Target: Zinc finger GRF-type domain-containing protein from Triticeae.

Target sequence: MSASSSSHGCGRPFIPLIDCPGACGSFVMKHVSSTEDHPGWVYYRCPSHGNGCNFWHWEREYVAILVNKKFLTGANVVDAIGWSEDRREELERHNEQRRSKDEIY

Starting minibinder sequence: SLIRRIRRLIRRIRRLLARAQRALAAVIAAGAPPDAPPGKPGSESPARRVRDYTETIRILERLLVEEENA

In silico complex, binder last:
């Protein structure tokens, strides 16, 4: 099975989807969280999660897995880490501003 | 040129390393408890953040050594 790159809306670092390391026969899938605690955060999970597979990681953790498994090397590592860090910081700033206003009210 | 590309890559690695080091220090200064194992999917505990930044720093340090020795 081949890796495929996915990116949503804001540029295009190479973050491939891999076969689930748990050997469940599925590709890992990219998701965007809609929970109040982490709205907009990207995570990657096996479609069989909860059915014999427990692969589930926030994007930065997933990038580290790709690096350690050698799916990302060289400049692609820097691009992926930089992208995911910039995205997390922006989402955290947005959420902090929202929570600060909620505290006032 | 290749040399200039490598130098730019090293500078980018150093910038990201400094960012990750600052982020780790900030989580520790906020009193991140050594409380939870990595635990449940979907959680984002301070302990998990510490582990994540530590791993990112390790990866970037290794990459920096590799590029400087190239």

All structures here were computed rather than measured, so every effect on binding is a prediction.

## L16K

L16, on the binder's first helix, rested against target V78, I81 and G82. The candidate carrying L16K was predicted to be a far looser binder than the incumbent, the starting design, which was retained.

Of those three partners, lysine kept only G82. Binder T56 gained contacts with target E85, but binder L9, R19 and P41 each lost some packing. In this pose, a charged side chain was probably a poor cover for the hydrophobic V78 and I81.

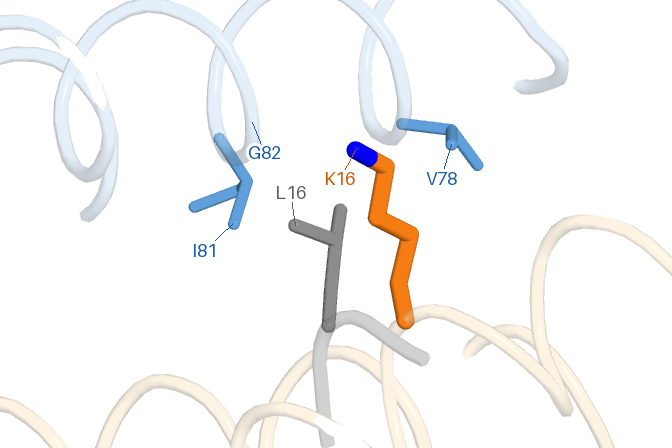
L16K beside target V78, I81 and G82, with the old side chain in gray, the new one in orange and target residues in blue. Each close-up shows one of several predicted models, with close polar atoms joined by dashes; some don't hold up in repeat predictions, and the text doesn't count them.

## R19Y

One turn further along, binder R19 lay against target E85 and formed salt bridges with D86 and E89. For predicted binding, R19Y was detrimental, and arginine stayed.

Tyrosine still touched E85 and hydrogen-bonded to it, but both salt bridges were gone. A neutral ring apparently served this acidic stretch less well than a positive charge.

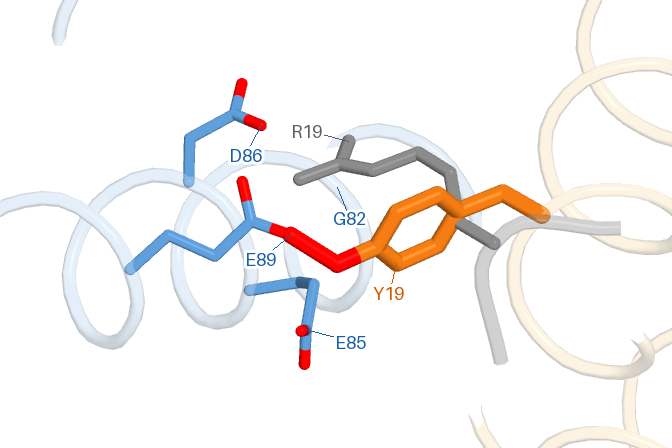
R19Y with target G82, E85, D86 and E89.

## R12M

Binder R12, also on helix 1, touched target V78 and paired with D79. The prediction for R12M was a setback, leaving the incumbent in place.

Methionine preserved the V78 contact but could not form the salt bridge, the likeliest cause of the drop. Binder L16 also lost target I81, and the backbone hydrogen bond between binder S43 and target W58 disappeared.

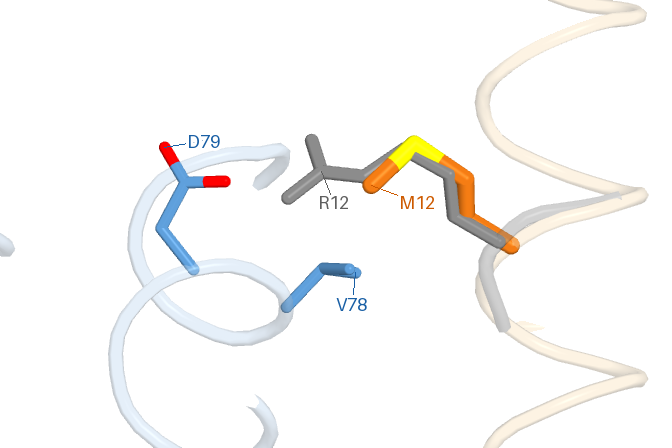
R12M next to target V78 and D79.

## R19Q and L60F

This candidate combined R19Q, at the arginine facing target E85, D86 and E89, with L60F, at a helix 2 leucine touching target I81. It was computed to be a far weaker hit than the incumbent and was discarded.

The binder could not be placed reliably on the target, so there were no new contacts to interpret. Lost charge and crowding by the larger ring were both plausible, but their effects could not be separated.

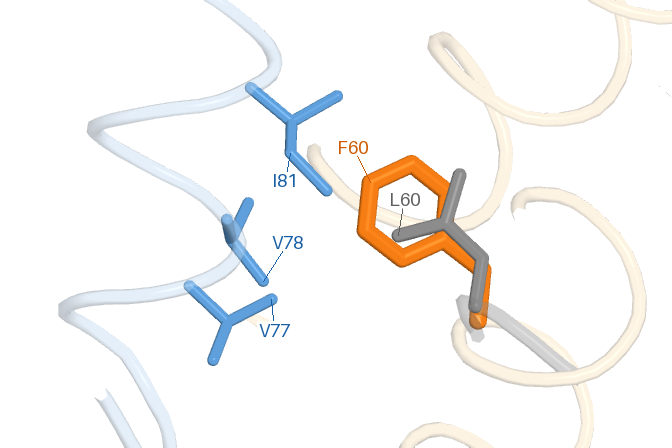
L60F with target V77, V78 and I81.

## S43I

S43, in the loop between the binder's helices, made a backbone hydrogen bond to target W58. In the model, S43I appeared to leave the binder better at binding the target, and this candidate became the incumbent.

Isoleucine itself only grazed target D37, H38 and W58. However, binder E44 gained a backbone hydrogen bond to target H38, and binder R48 settled against target W58 and E61. The benefit may have been indirect, with the β-branched residue favoring a loop shape that seated its neighbors better.

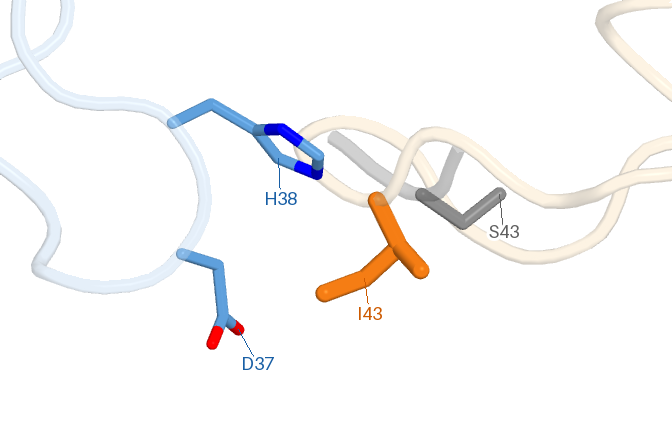
S43I near target D37 and H38.

## I13F

Binder I13, on helix 1, leaned on target V78. With I13F, the complex was expected to be more stable than the incumbent's, and the mutation was carried forward alongside S43I.

The ring lay against target I81 and E85, and contacts along the helix rearranged. Binder L2 reached target A75 and V78, and binder R5 reached V78, while binder L9 left A75 and R12 left V78 and D79. The larger side chain seemed to reseat helix 1 so that its N-terminal end joined the interface.

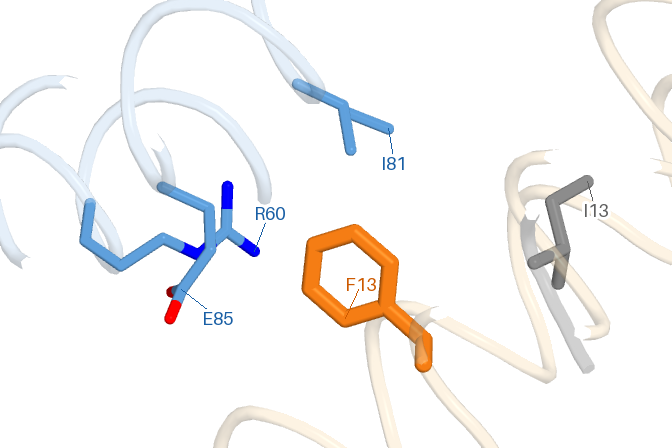
I13F with target R60, I81 and E85, the old binder superimposed on the new pose.

## G42R and I59T

G42R replaced a loop glycine that skimmed target H38, W56 and W58, while I59T replaced a helix 2 isoleucine seated on target A64, V67 and N68. The result was a looser predicted binder than the incumbent, and neither mutation was kept.

Arginine hydrogen-bonded to target H49, touched W56 and made a backbone hydrogen bond to W58. Threonine held only V67. Binder P41 lost target W56, and binder E55 lost its hydrogen bond to N68. Reduced hydrophobic packing may have outweighed the new bonds, though neither mutation was tested alone.

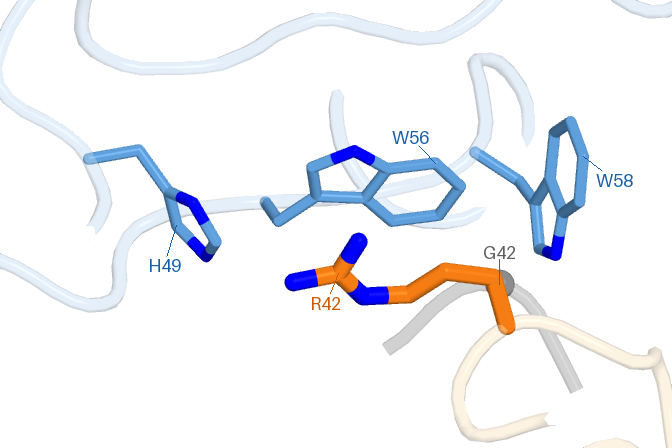
G42R among target H49, W56 and W58.

## I59V

I59V removed one carbon from the same binder isoleucine over target A64, V67 and N68. For modeled binding, it was about neutral, and the incumbent stood.

Valine kept V67 and N68 but no longer reached A64, and binder E55 again lost its bond to N68. The site thus seemed to tolerate a slightly smaller nonpolar residue. That pointed to threonine's polarity, or to G42R, as the more likely trouble in the previous candidate.

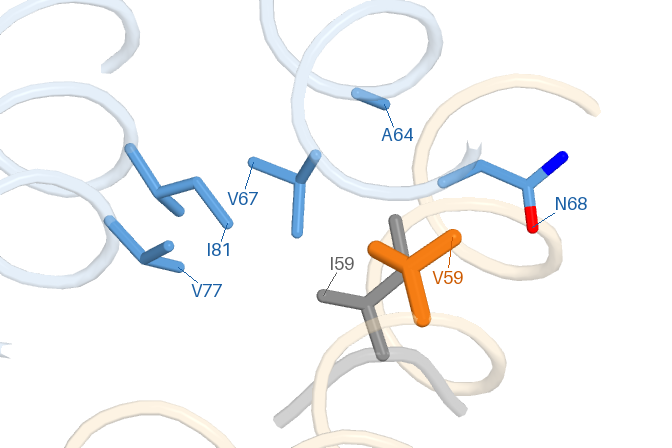
I59V with target A64, V67, N68, V77 and I81.

## L60E and E67L

On binder helix 2, L60 touched target I81, whereas E67 had no consistent partner. The prediction for L60E with E67L was a large setback, and both were dropped.

The binder adopted a different pose, in which the new glutamate paired with target R60 and the new leucine merely brushed target V77 and V78. Placing a charge against I81 probably disfavored the original arrangement, although E67L may have contributed.

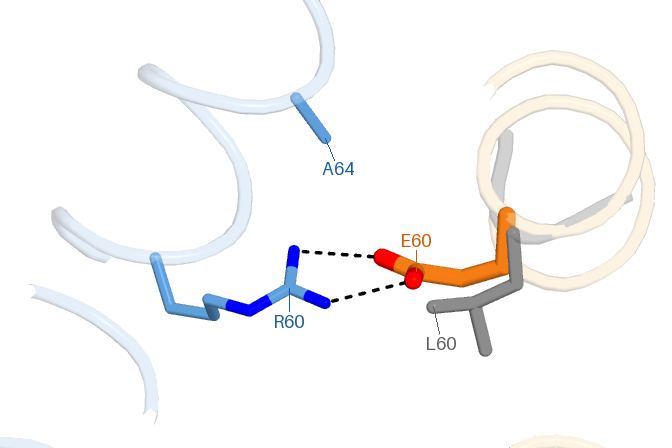
L60E with target R60 and A64, the old binder superimposed on the new pose.

## L16K and P41V

In the incumbent, binder L16 now lay against target E85, and loop residue P41 rested on target W56. The candidate with L16K and P41V was computed to be a comparable hit and was not adopted.

Lysine kept the E85 contact and formed salt bridges with target E85 and E89. Valine touched target H49 as well as W56, while binder Y53 lost E85. The contrast with the first candidate probably reflected position 16 now facing acidic rather than hydrophobic residues. Whether P41V masked a benefit was unclear.

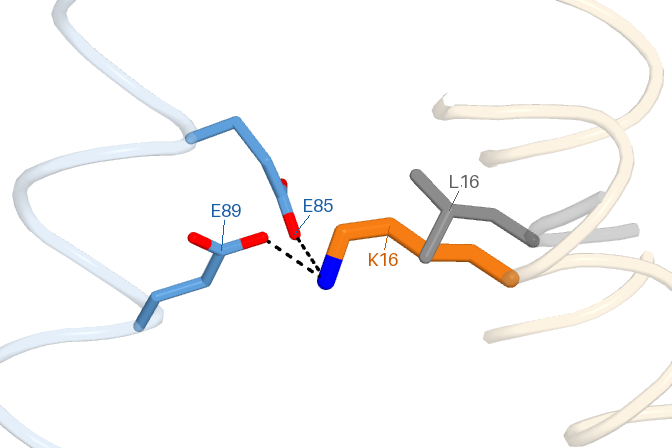
L16K beside target E85 and E89.

## L2Y

Near the binder's N-terminus, L2 covered target A75 and V78. In the model, L2Y appeared to leave the binder no better or worse at binding, so leucine remained.

Tyrosine retained both contacts and added a hydrogen bond to the backbone of target G74. At the rim of an interface, such a bond competes with water, which may explain why it brought no clear gain.

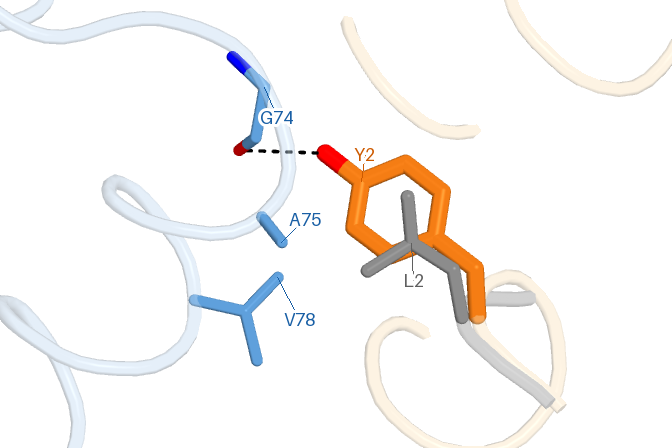
L2Y with target G74, A75 and V78.

## R49D and T56W

On helix 2, binder R49 paired with target E92 while pressing against the like-charged R88. Binder T56 hydrogen-bonded to target R60 and touched I81. With R49D and T56W, the complex was expected to be about as stable as before, and the incumbent was unchanged.

Tryptophan spread across target R60, V63, A64, V77 and I81 and hydrogen-bonded to the R60 backbone. Aspartate hardly reached R60, and the E92 salt bridge was lost, as was some packing by binder L16 and R48. Gains and losses may have canceled, but neither mutation's share was isolated.

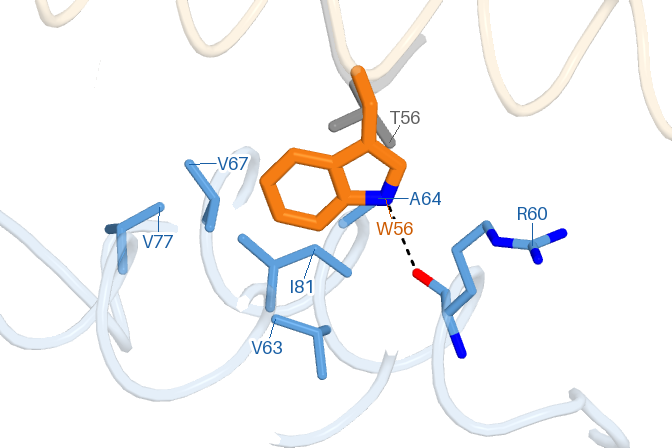
T56W among target R60, V63, A64, V67, V77 and I81.

## R48V

Binder R48, early in helix 2, lay against target E61 and formed a salt bridge with it. R48V produced a far looser predicted binder than the incumbent and was rejected.

Valine scarcely reached E61, and packing was lost between binder E44 and target H38 and between binder R49 and target R88. The short, neutral side chain presumably lacked both the reach and the charge this site favored.

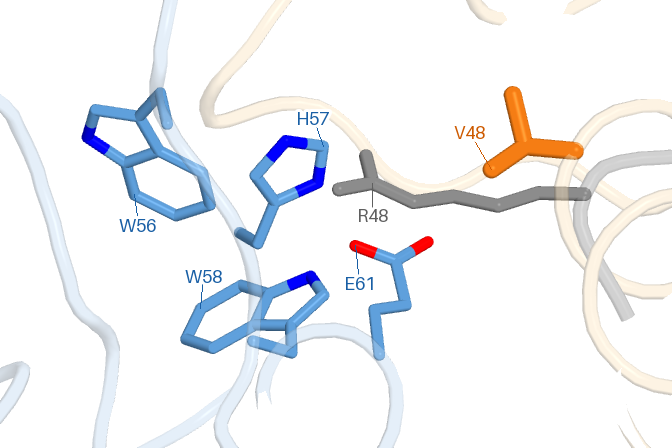
R48V with target W56, H57, W58 and E61.

## R48F

R48F put a large aromatic ring in place of the same arginine, the partner of target E61. For predicted binding, it was strongly detrimental, and R48 stayed.

Phenylalanine did lie against E61, and the binder loop gained contacts with target H38, W41 and W58, but the salt bridge was absent. Together with R48V, this suggested that charge mattered at position 48 and that bulk could not replace it.

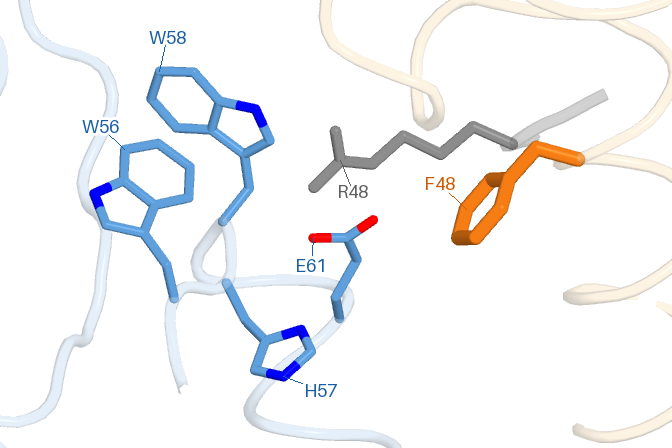
R48F with target W56, H57, W58 and E61.

## L16K and D52S

L16K, at the leucine touching target E85, was now paired with D52S on helix 2. Binder D52 had touched target R60 and E61 and formed salt bridges with R60 and R88, but it sat near the like-charged E85. The prediction for this pair was an improvement, and both mutations entered the incumbent.

Lysine again paired with target E85 and E89. Serine hydrogen-bonded to target R60, which also gained a salt bridge from binder E44 and packing from binder Y53. Binder R49 no longer crowded target R88. Adding a positive charge and removing a negative one plausibly suited the acidic surface around E85. D52S was never tried alone, so the credit belonged to the pair.

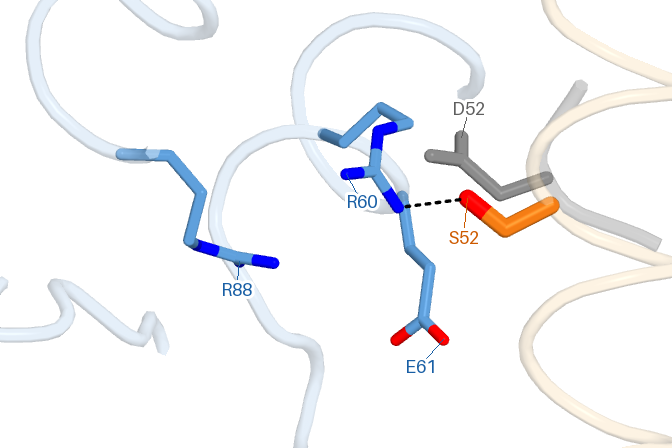
D52S with target R60, E61 and R88.

## E55Q

Binder E55, on helix 2, hydrogen-bonded to target N68. The binder with E55Q was modeled as a hit comparable to the incumbent and was not carried forward.

Glutamine gave up that bond and rested on target A64 instead. As with I59V, the bond to N68 appeared dispensable.

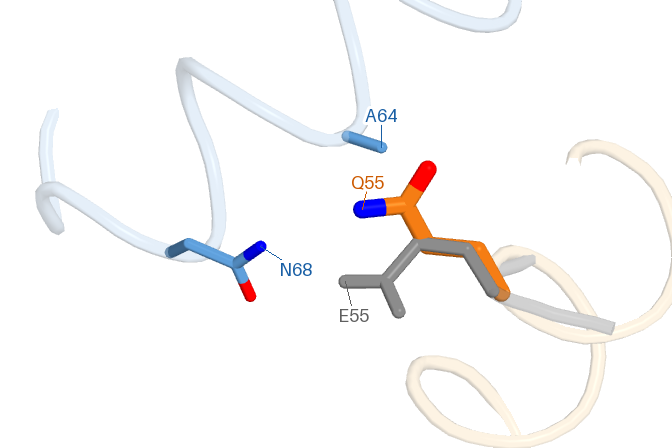
E55Q near target A64 and N68.

## E44T

Binder loop residue E44 touched target H38 and W41, hydrogen-bonded to W58 and paired with R60, while lying close to the like-charged E61. In the model, E44T appeared to leave binding about unchanged, and glutamate was retained.

Threonine nestled against H38, W41 and W58 and hydrogen-bonded to H38. Target R60 picked up contacts from binder F13 and T56. These, with relief of the repulsion from E61, may have offset the lost salt bridge.

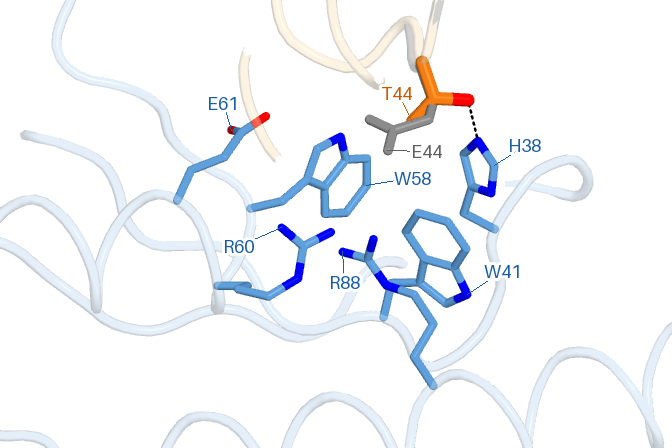
E44T among target H38, W41, W58, R60, E61 and R88.

## I59R

Binder I59 sat on target A64 and V67 in the incumbent. With I59R, the complex was expected to be far less stable, so isoleucine stayed.

Arginine touched both residues and hydrogen-bonded to target N68, but the pose shifted. In the loop, binder P41 traded target W56 for D37, and binder E44 lost its contacts with target W41 and W58. Fitting a long, charged side chain onto this small nonpolar patch probably pulled the loop off the tryptophans.

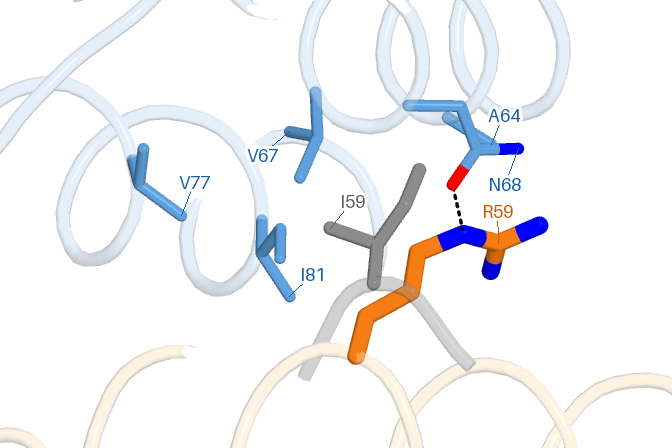
I59R with target A64, V67, N68, V77 and I81.

## G42E

Binder G42 made only glancing contact with target H38, W56 and W58. The G42E candidate was predicted to bind about as tightly as the incumbent and did not replace it.

Glutamate lay against W56 without finding a charged partner. The loop seemed to have room for a side chain here, but gained little from this one.

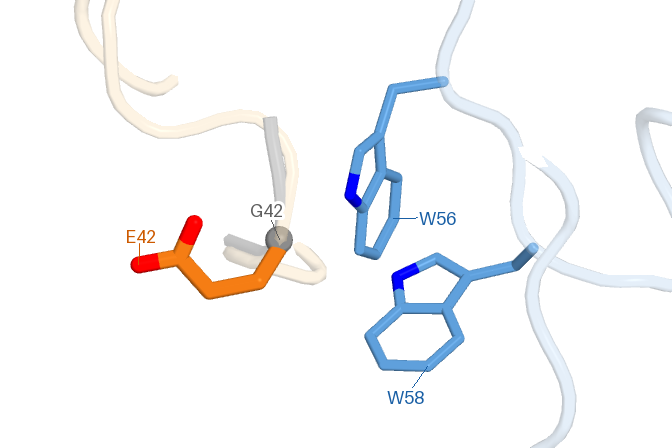
G42E beside target W56 and W58.

## Final design

The best design carried I13F, L16K, S43I and D52S. It was predicted to bind far better than the starting design, and its interface was modeled with confidence.

Final sequence: SLIRRIRRLIRRFRRKLARAQRALAAVIAAGAPPDAPPGKPGIESPARRVRSYTETIRILERLLVEEENA

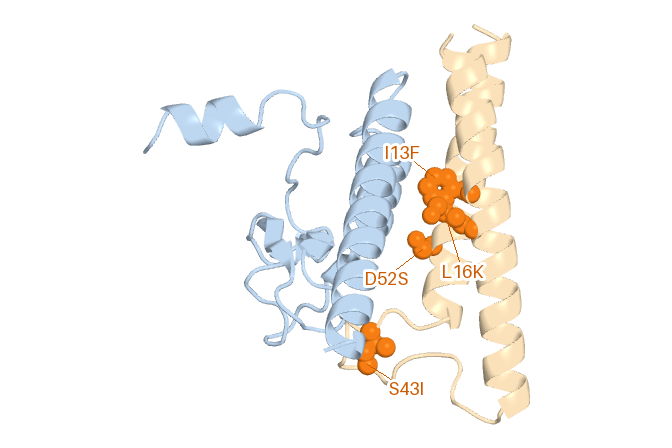
The whole final complex, with the target in pale blue, the binder in pale orange and side chains that differ from the start as orange spheres.

## What the target wants from a binder

The predictions favored hydrophobic cover for the target's nonpolar helical surface. Binder L2, I6, L9 and the aromatic F13 covered target A75, V78 and I81, while binder I59, L60 and L63 covered target A64, V67, V77 and I81. Position 59 suited a compact nonpolar residue, either isoleucine or valine.

Around that core, they favored positive charges opposite the target's acidic residues. The clearest case was binder R48 with target E61. Binder R5, R12 and K16 also paired with target D79, E85, D86 and E89, and K16 did best alongside a neutral serine at binder position 52. In the binder loop, isoleucine was preferred to serine at 43, with P41 and either glutamate or threonine at 44 meeting the target's aromatic residues.

The predictions argued against replacing arginines such as binder R48 with neutral residues, and against putting charge onto hydrophobic patches, as at binder position 59 and probably 60. Extra contacts alone were no guarantee of a gain. The preferred side chain also depended on the pose: lysine at binder position 16 fared badly when that site faced target V78 and I81, yet belonged to the best design once it faced E85 and E89.